The target was a thioredoxin family protein from Isosphaeraceae, possibly a single domain of it.

Target sequence: MTNPRPIPGWTPSTPEISGASIHDLAQRHPALAVHFWAPWNGHDPTMDRNIQPIRERFAGRVHFVSCNIDLAANDELARRCRIRNVPTLVVLVDGDPREPIVGCRGPDTLAAAIEVRLVSSESKRWRPFGTR

Starting nanobody (VHH), numbered sequentially along the chain: QVQLVESGGGLVQAGGSLRLSCAASGSTSSIFLMGWYRQAPGKQREVVATSSSDGGTYYADSVKGRFTISRDNDKNTVDLQMNNLKPEDTADYYCRALSTGGEAYLRSYWGQGTQVTVSS

Structure prediction before any mutation:
Amino acid sequence: MTNPRPIPGWTPSTPEISGASIHDLAQRHPALAVHFWAPWNGHDPTMDRNIQPIRERFAGRVHFVSCNIDLAANDELARRCRIRNVPTLVVLVDGDPREPIVGCRGPDTLAAAIEVRLVSSESKRWRPFGTR
Amino acid sequence: QVQLVESGGGLVQAGGSLRLSCAASGSTSSIFLMGWYRQAPGKQREVVATSSSDGGTYYADSVKGRFTISRDNDKNTVDLQMNNLKPEDTADYYCRALSTGGEAYLRSYWGQGTQVTVSS
């Protein structure tokens, strides 16, 4: 069972955004998790189901949204986030995209991957005793 | 970089047929998906049908059974056979190619569009 068939008419359960709104959204939400998806991709429904139990675990810390890569308005955001394929989840911290979480992952694995993205670049940016 | 050239649009009466064609040129070896999208006045662009390089196809629910996508990987062309056309199919139709390119991240290429008008 390698490639599930896509479900026509299906959309993610998290709010859909456009790349045009990402700047304003990032100002209101210090951490965003963006599920990049496409209607033709049969793995996106499973990714969405795996996101649902972790949304509550991250309530108040991470705002979860969806970005449809089939809309031309979203091409630039997908490029800035260095998307390779779908499904992909990208964590933005203060509007800065972290390394993509590629592929459909189970809830616990996904939650752990999100936690890593929340801290990794920020800790390296503050290196008072590091080399320059 | 990929260039896309579309053809085949026009005016047709409801119940009629049209065939759209799209040819890709340039750095085509990394294209993994080609498809047709449409945008009606005042609406967002939406997927109509896609064909992946591994042979998978996708159709929007509104066109299933009426439209057929076909792809020739050797010629890097994708065609959309549109049958039993309805006035709600009236839109600008765009060819799209998705590629990983040499940078290993997703690139989206769009054609200039071809108008399909279905009169009632």

All structures and binding outcomes described here were computed by a predictive model, and none was measured.

## Trial 1: S108G

The substitution S108G, in CDR3, ranked lower than the template (the best design so far, here the starting nanobody) and was dropped. Ser108 had only grazed the target's Asp75, yet the glycine variant could not be placed reliably on the target. So marginal a contact hardly explains that. Glycine may have loosened the loop by giving its backbone more freedom.

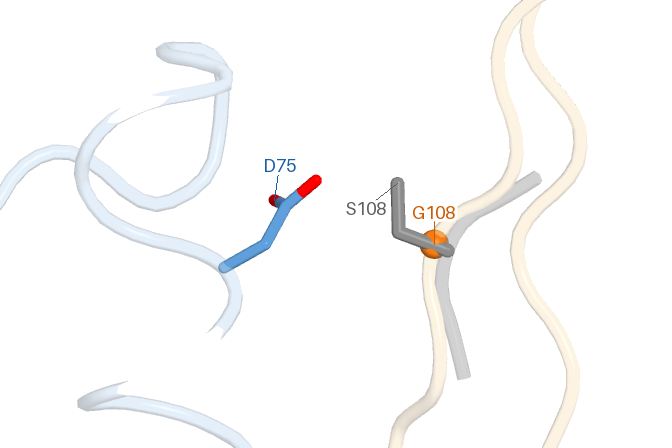
S108G beside the target's Asp75, with the old side chain in gray, the new one in orange and target residues in blue. Each close-up shows one of several predicted models, with close polar atoms joined by dashes; the text follows the consensus of the predictions, so the two can differ.

## Trial 2: L106F

L106F, also in CDR3, underperformed in silico and was not kept. Leu106 had rested against the target's Ile83 and Arg84, with a main-chain hydrogen bond to Ile83. With phenylalanine, the model found no dependable binding mode. A rigid ring may fit poorly where the two backbones must approach closely enough to pair.

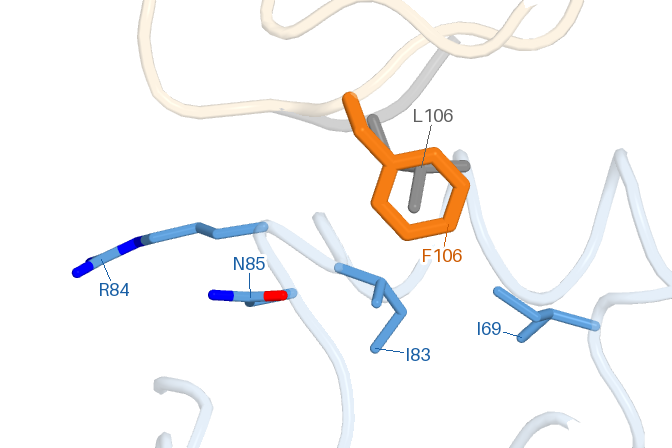
L106F with the target's Ile69, Ile83, Arg84 and Asn85.

## Trial 3: L33M and R107G

Combining L33M in CDR1 with R107G in CDR3 left the ranking about level, so the template stayed. Met33 lay against the target's Trp40, as leucine had. Arg107 had sat near the target's Arg79, an unfavorable pairing of positive charges, while Gly107 made no lasting contact. The binder's Asp61 also lost touch with the target's Pro8. Relief of the repulsion may have been offset by small losses, but the two substitutions could not be judged separately.

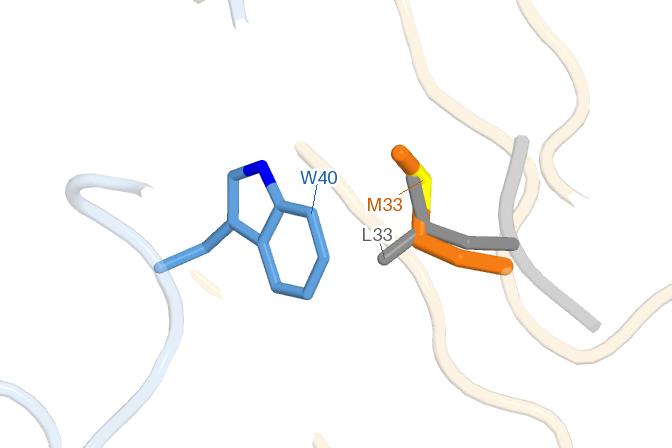
L33M next to the target's Trp40.

## Trial 4: L98I and R107Y

The CDR3 pair L98I and R107Y was predicted to destabilize the complex and was discarded. In the template, Leu98 leaned on the target's Trp40 and Arg107 lay near its Arg79. The variant's placement was too uncertain to read new contacts from. Isoleucine branches closer to the backbone than leucine and may have sat badly against Trp40, though either substitution could have been responsible.

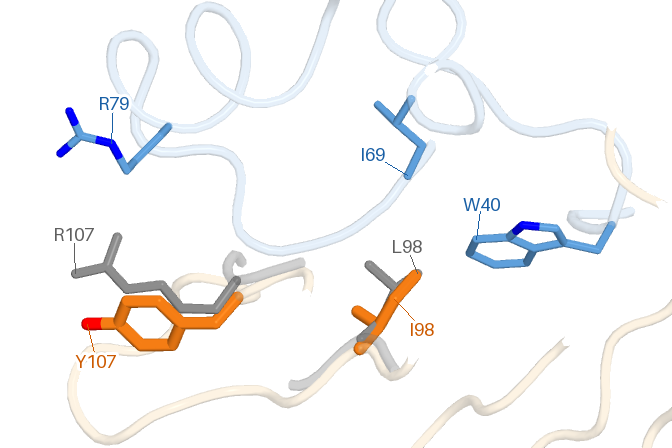
R107Y and L98I laid onto the template's pose, with the target's Trp40, Ile69 and Arg79.

## Trial 5: Y58A

With Y58A in CDR2, the design ranked far lower, and tyrosine was retained. Tyr58 had spanned the target's Pro6, Pro39 and Trp40, a patch of ring-shaped side chains well suited to an aromatic partner. Alanine offers only a methyl group, and the variant had no trustworthy position on the target. This suggested that the tyrosine's fit helps anchor the nanobody.

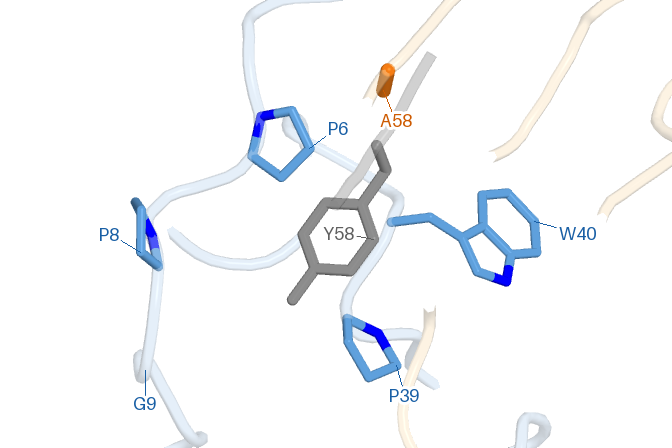
Y58A with the target's Pro6, Pro8, Gly9, Pro39 and Trp40.

## Trial 6: Y58N and R96N

Y58N in CDR2 together with R96N in CDR3 was expected to reduce affinity sharply, and neither was adopted. Besides the ring at position 58, the variant gave up Arg96, which had formed salt bridges with the target's Asp70 and Asp75 and a hydrogen bond to the backbone of its Ile69. Short, neutral asparagine can replace neither the ring nor the charge, and no convincing complex emerged. Since losing Tyr58 alone had already been very costly, the share due to R96N was unknown.

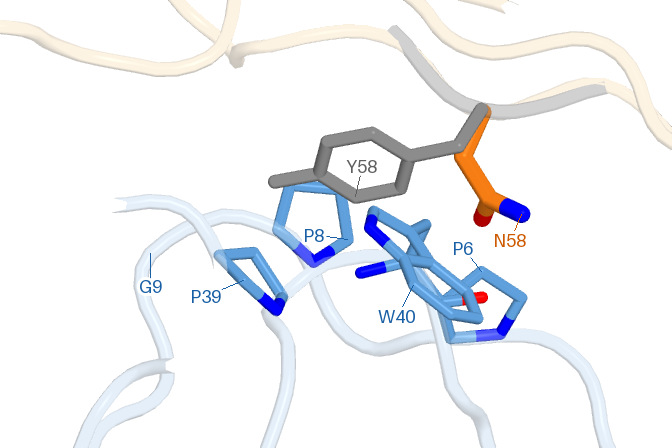
Y58N laid onto the template's pose, with the target's Pro6, Pro8, Gly9, Pro39 and Trp40.

## Trial 7: S52K

S52K, in CDR2, outperformed the template in silico and took its place. Ser52 had made no persistent contact, whereas Lys52 reached the target's Trp40 and lay against it. Lysine's long hydrocarbon stem can cover aromatic surface while its charged tip remains available to water or a polar partner. The extra reach probably accounted for the gain.

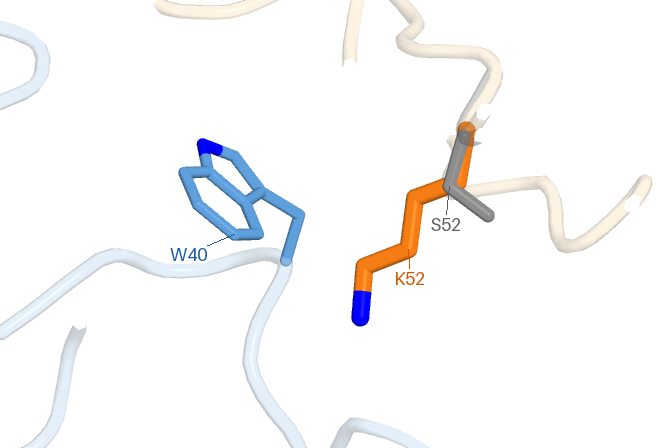
S52K beside the target's Trp40.

## Trial 8: L33V

The CDR1 substitution L33V ranked lower and was set aside. Val33 still touched the target's Trp40, but elsewhere the salt bridge between the binder's Arg96 and the target's Asp75 disappeared. Valine is shorter than leucine or the methionine tolerated earlier, and it branches next to the backbone, so it may have met the tryptophan less snugly.

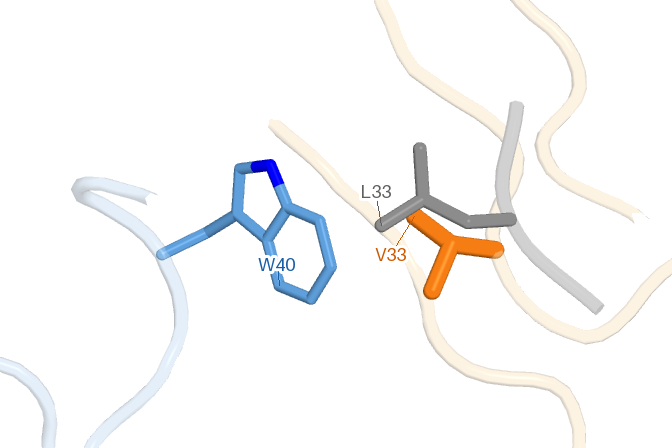
L33V next to the target's Trp40.

## Trial 9: E103D and R107W

E103D and R107W, both in CDR3, were together predicted to stabilize the complex, and both entered the template. Glu103 had had no regular partner, but Asp103 formed a salt bridge with the target's Arg79, a helix residue. Trp107 lay against that same arginine, replacing a like charge with a broad aromatic face.

Both contacts make chemical sense, because an arginine can pair with a carboxylate and stack on a ring at once. Simply removing Arg107 had brought no net gain in trial 3, hinting that the new contacts mattered, but neither substitution could be credited alone.

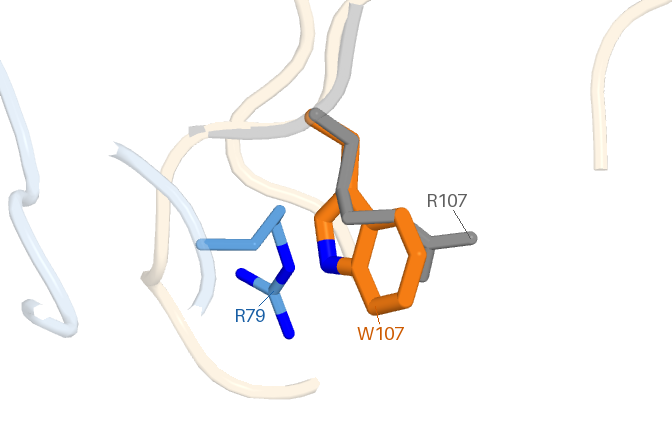
R107W with the target's Arg79.

## Trial 10: Y58V

Y58V underperformed by a wide margin in silico and was rejected. In CDR2, Val58 kept contact with the target's Pro6 and Trp40 but no longer reached Pro39. The binder's framework residue Val47 also came away from Pro39, and its Asp103 lost the salt bridge to the target's Arg79. A small hydrophobic side chain apparently could not stand in for tyrosine, and the scattered losses suggested that the whole nanobody had shifted.

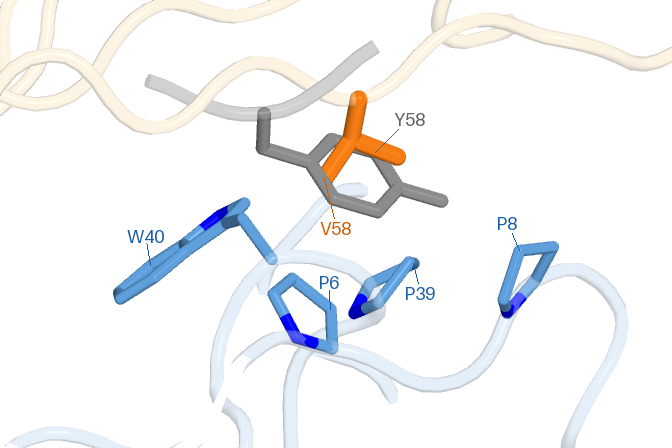
Y58V with the target's Pro6, Pro8, Pro39 and Trp40.

## Trial 11: L106M

The CDR3 substitution L106M was expected to enhance affinity, and the variant became the template. Met106 preserved leucine's main-chain hydrogen bond with the target's Ile83 and its side-chain contacts with Ile83 and Arg84, while also reaching Ile69. A backbone hydrogen bond to the target's Arg79, which Leu106 made in the preceding template, was no longer seen. Slender, flexible methionine could plausibly extend into hydrophobic space that suited neither branched leucine nor rigid phenylalanine as well.

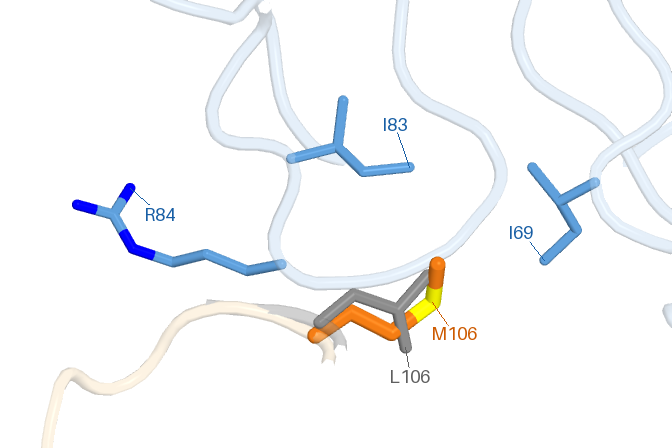
L106M with the target's Ile69, Ile83 and Arg84.

## Trial 12: L33V

Tried on the updated template, L33V again ranked lower, so leucine stayed. Both side chains touched the target's Trp40, and this time no contact was lost elsewhere. The contacts therefore did not explain the drop. The repeat did suggest that valine's own fit, more than the salt bridge lost in trial 8, was the problem.

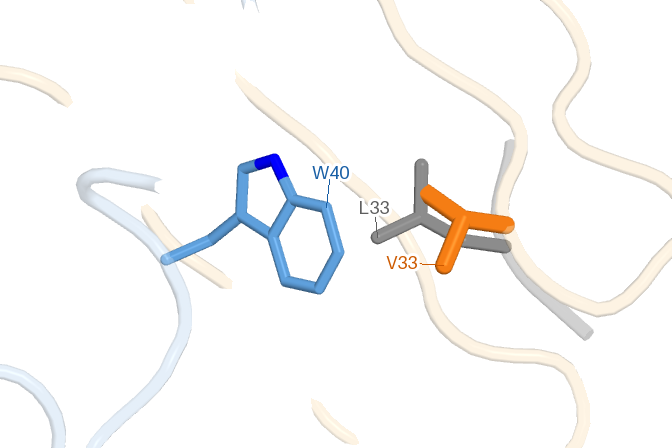
L33V against the target's Trp40.

## Trial 13: S30G

S30G, in CDR1, made no appreciable difference in silico and was not carried forward. Neither serine nor glycine engaged the target consistently. This part of the loop lay away from the interface, where added backbone freedom seemed to matter little.

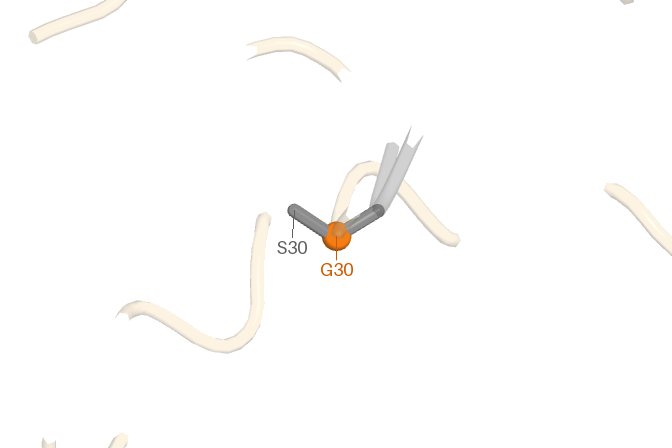
S30G, with no target residue near enough to be drawn.

## Trial 14: Y59R

The CDR2 substitution Y59R ranked on a par with the template, which was left unchanged. Tyr59 had only brushed the target's Pro8, and Arg59 found no stable partner. Although it directly follows Tyr58, this position accepted a very different side chain, presumably because it contributed so little to the interface.

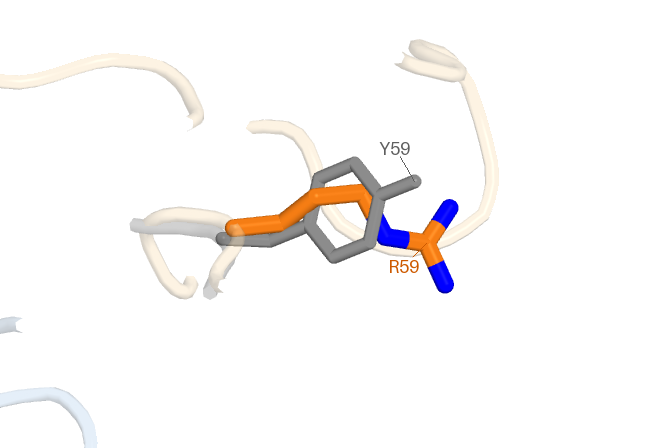
Y59R, with no target residue within drawing range.

## Trial 15: Y58W

Y58W was predicted to destabilize the complex severely and was discarded. Trp58 contacted the same target residues as tyrosine: Pro6, Pro39 and Trp40. The changes appeared in the binder's framework, where Gln44 lost the target's Leu71, Asp61 lost its Pro8, and Val47 gained contact with its Asp70. The larger ring system may have pushed the nanobody into a poorer orientation. Being aromatic was evidently not enough at this position.

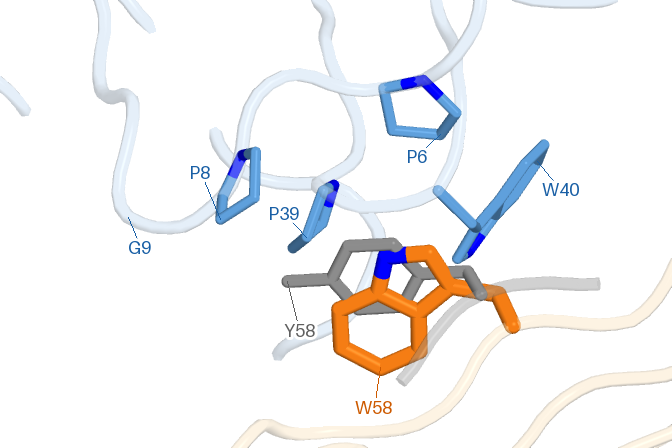
Y58W with the target's Pro6, Pro8, Gly9, Pro39 and Trp40.

## Trial 16: Y58P

Y58P ranked far below the template and was not kept. The tyrosine that had covered the target's Pro6, Pro39 and Trp40 was gone, and the model could not settle on a bound arrangement. Proline lacks tyrosine's reach, and its constrained backbone may also have distorted this stretch of CDR2.

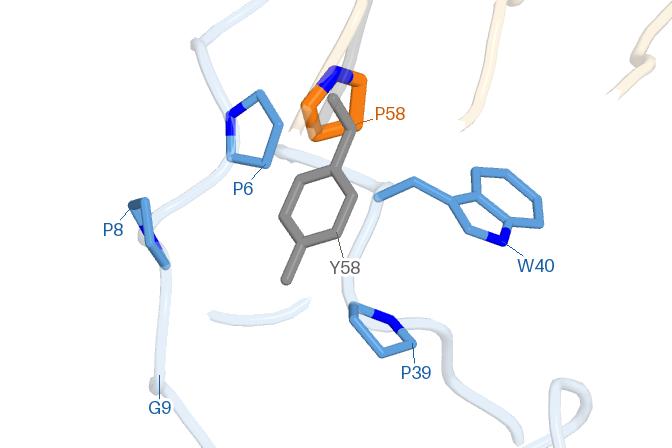
Y58P laid onto the template's pose, with the target's Pro6, Pro8, Gly9, Pro39 and Trp40.

## Trial 17: T50V

The CDR2 substitution T50V outperformed the template in silico and was carried forward. Thr50 and Val50 both sat against the target's Trp40, so the contact partner did not change. The two side chains have nearly the same shape, but valine carries a methyl group in place of the hydroxyl. A fully nonpolar surface probably suited the tryptophan better.

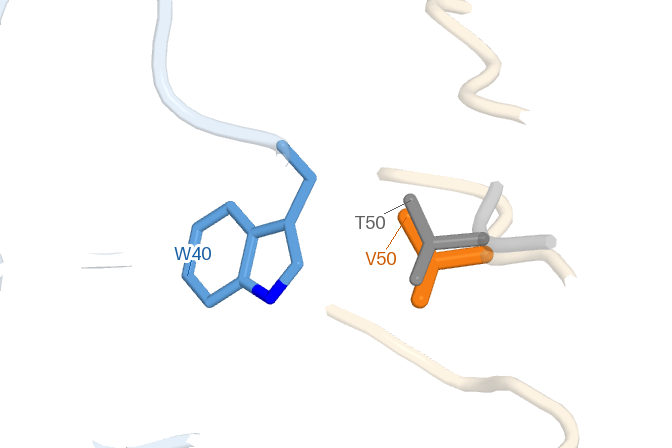
T50V next to the target's Trp40.

## Trial 18: K52S and M106I

K52S in CDR2 combined with M106I in CDR3 was expected to reduce affinity greatly, and the template stood. Lys52 had by now been modelled hydrogen-bonding to the backbone of the target's Trp40, and serine made no sustained contact. Ile106 kept the main-chain bond with the target's Ile83, still touched Ile83 and Arg84, and picked up Asn85, but it lost Ile69. Both positions thus gave up side chains that had earlier helped on their own. Each probably contributed, though in unknown proportion.

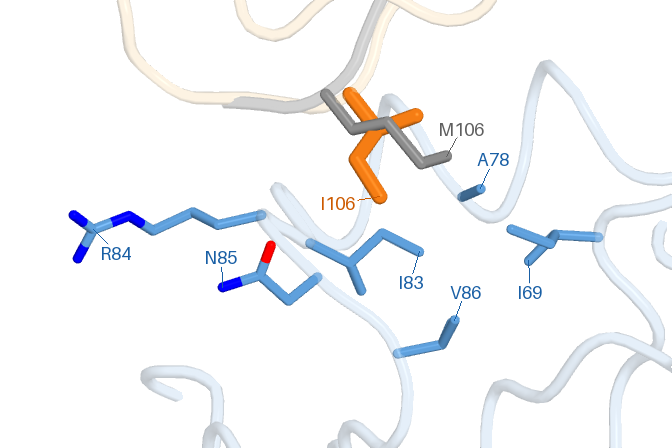
M106I with the target's Ile69, Ala78, Ile83, Arg84, Asn85 and Val86.

## What the predictions favor

The best design came from trial 17 and carried T50V, S52K, E103D, L106M and R107W. It ranked far higher than the starting nanobody, and its interface was predicted with confidence.

Final sequence: QVQLVESGGGLVQAGGSLRLSCAASGSTSSIFLMGWYRQAPGKQREVVAVSKSDGGTYYADSVKGRFTISRDNDKNTVDLQMNNLKPEDTADYYCRALSTGGDAYMWSYWGQGTQVTVSS

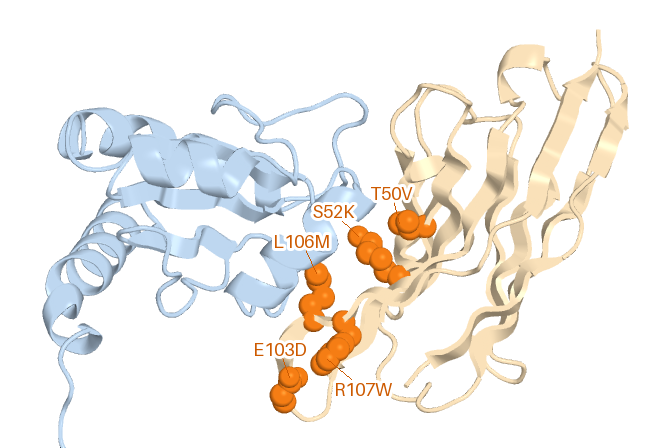
The whole final complex, with the target in pale blue, the binder in pale orange and the side chains that differ from the start as orange spheres.

The predictions favored close, largely nonpolar cover for the target's Trp40, supplied by the binder's Leu33, Val50, Tyr58 and Leu98, with a long lysine at position 52 reaching the tryptophan's backbone. Tyr58, which also covered the target's Pro6 and Pro39, looked the least replaceable, as every variant that changed it ranked far lower.

The target's charged residues were best met with complementary partners. Its Asp70 and Asp75 paired with the binder's Arg96 and took hydrogen bonds from the framework's Tyr37 and Trp110, respectively, though none of these binder residues was tested alone. At the target's Arg79, the model preferred the combination of an acid at binder position 103 and tryptophan at 107. Along the target's Arg82 to Arg84 loop, it placed the binder's Tyr105 against the arginines and favored a flexible methionine at 106, which paired backbones with Ile83 while reaching Ile69.

On the binder, the predictions argued against replacing Tyr58 with anything smaller or larger, and against valine at 33, phenylalanine at 106 and glycine at 108. Isoleucine at 98 or 106, asparagine at 96 and tyrosine at 107 were suspect only as parts of pairs. Positions 30 and 59 tolerated the substitutions tried but gained nothing from them.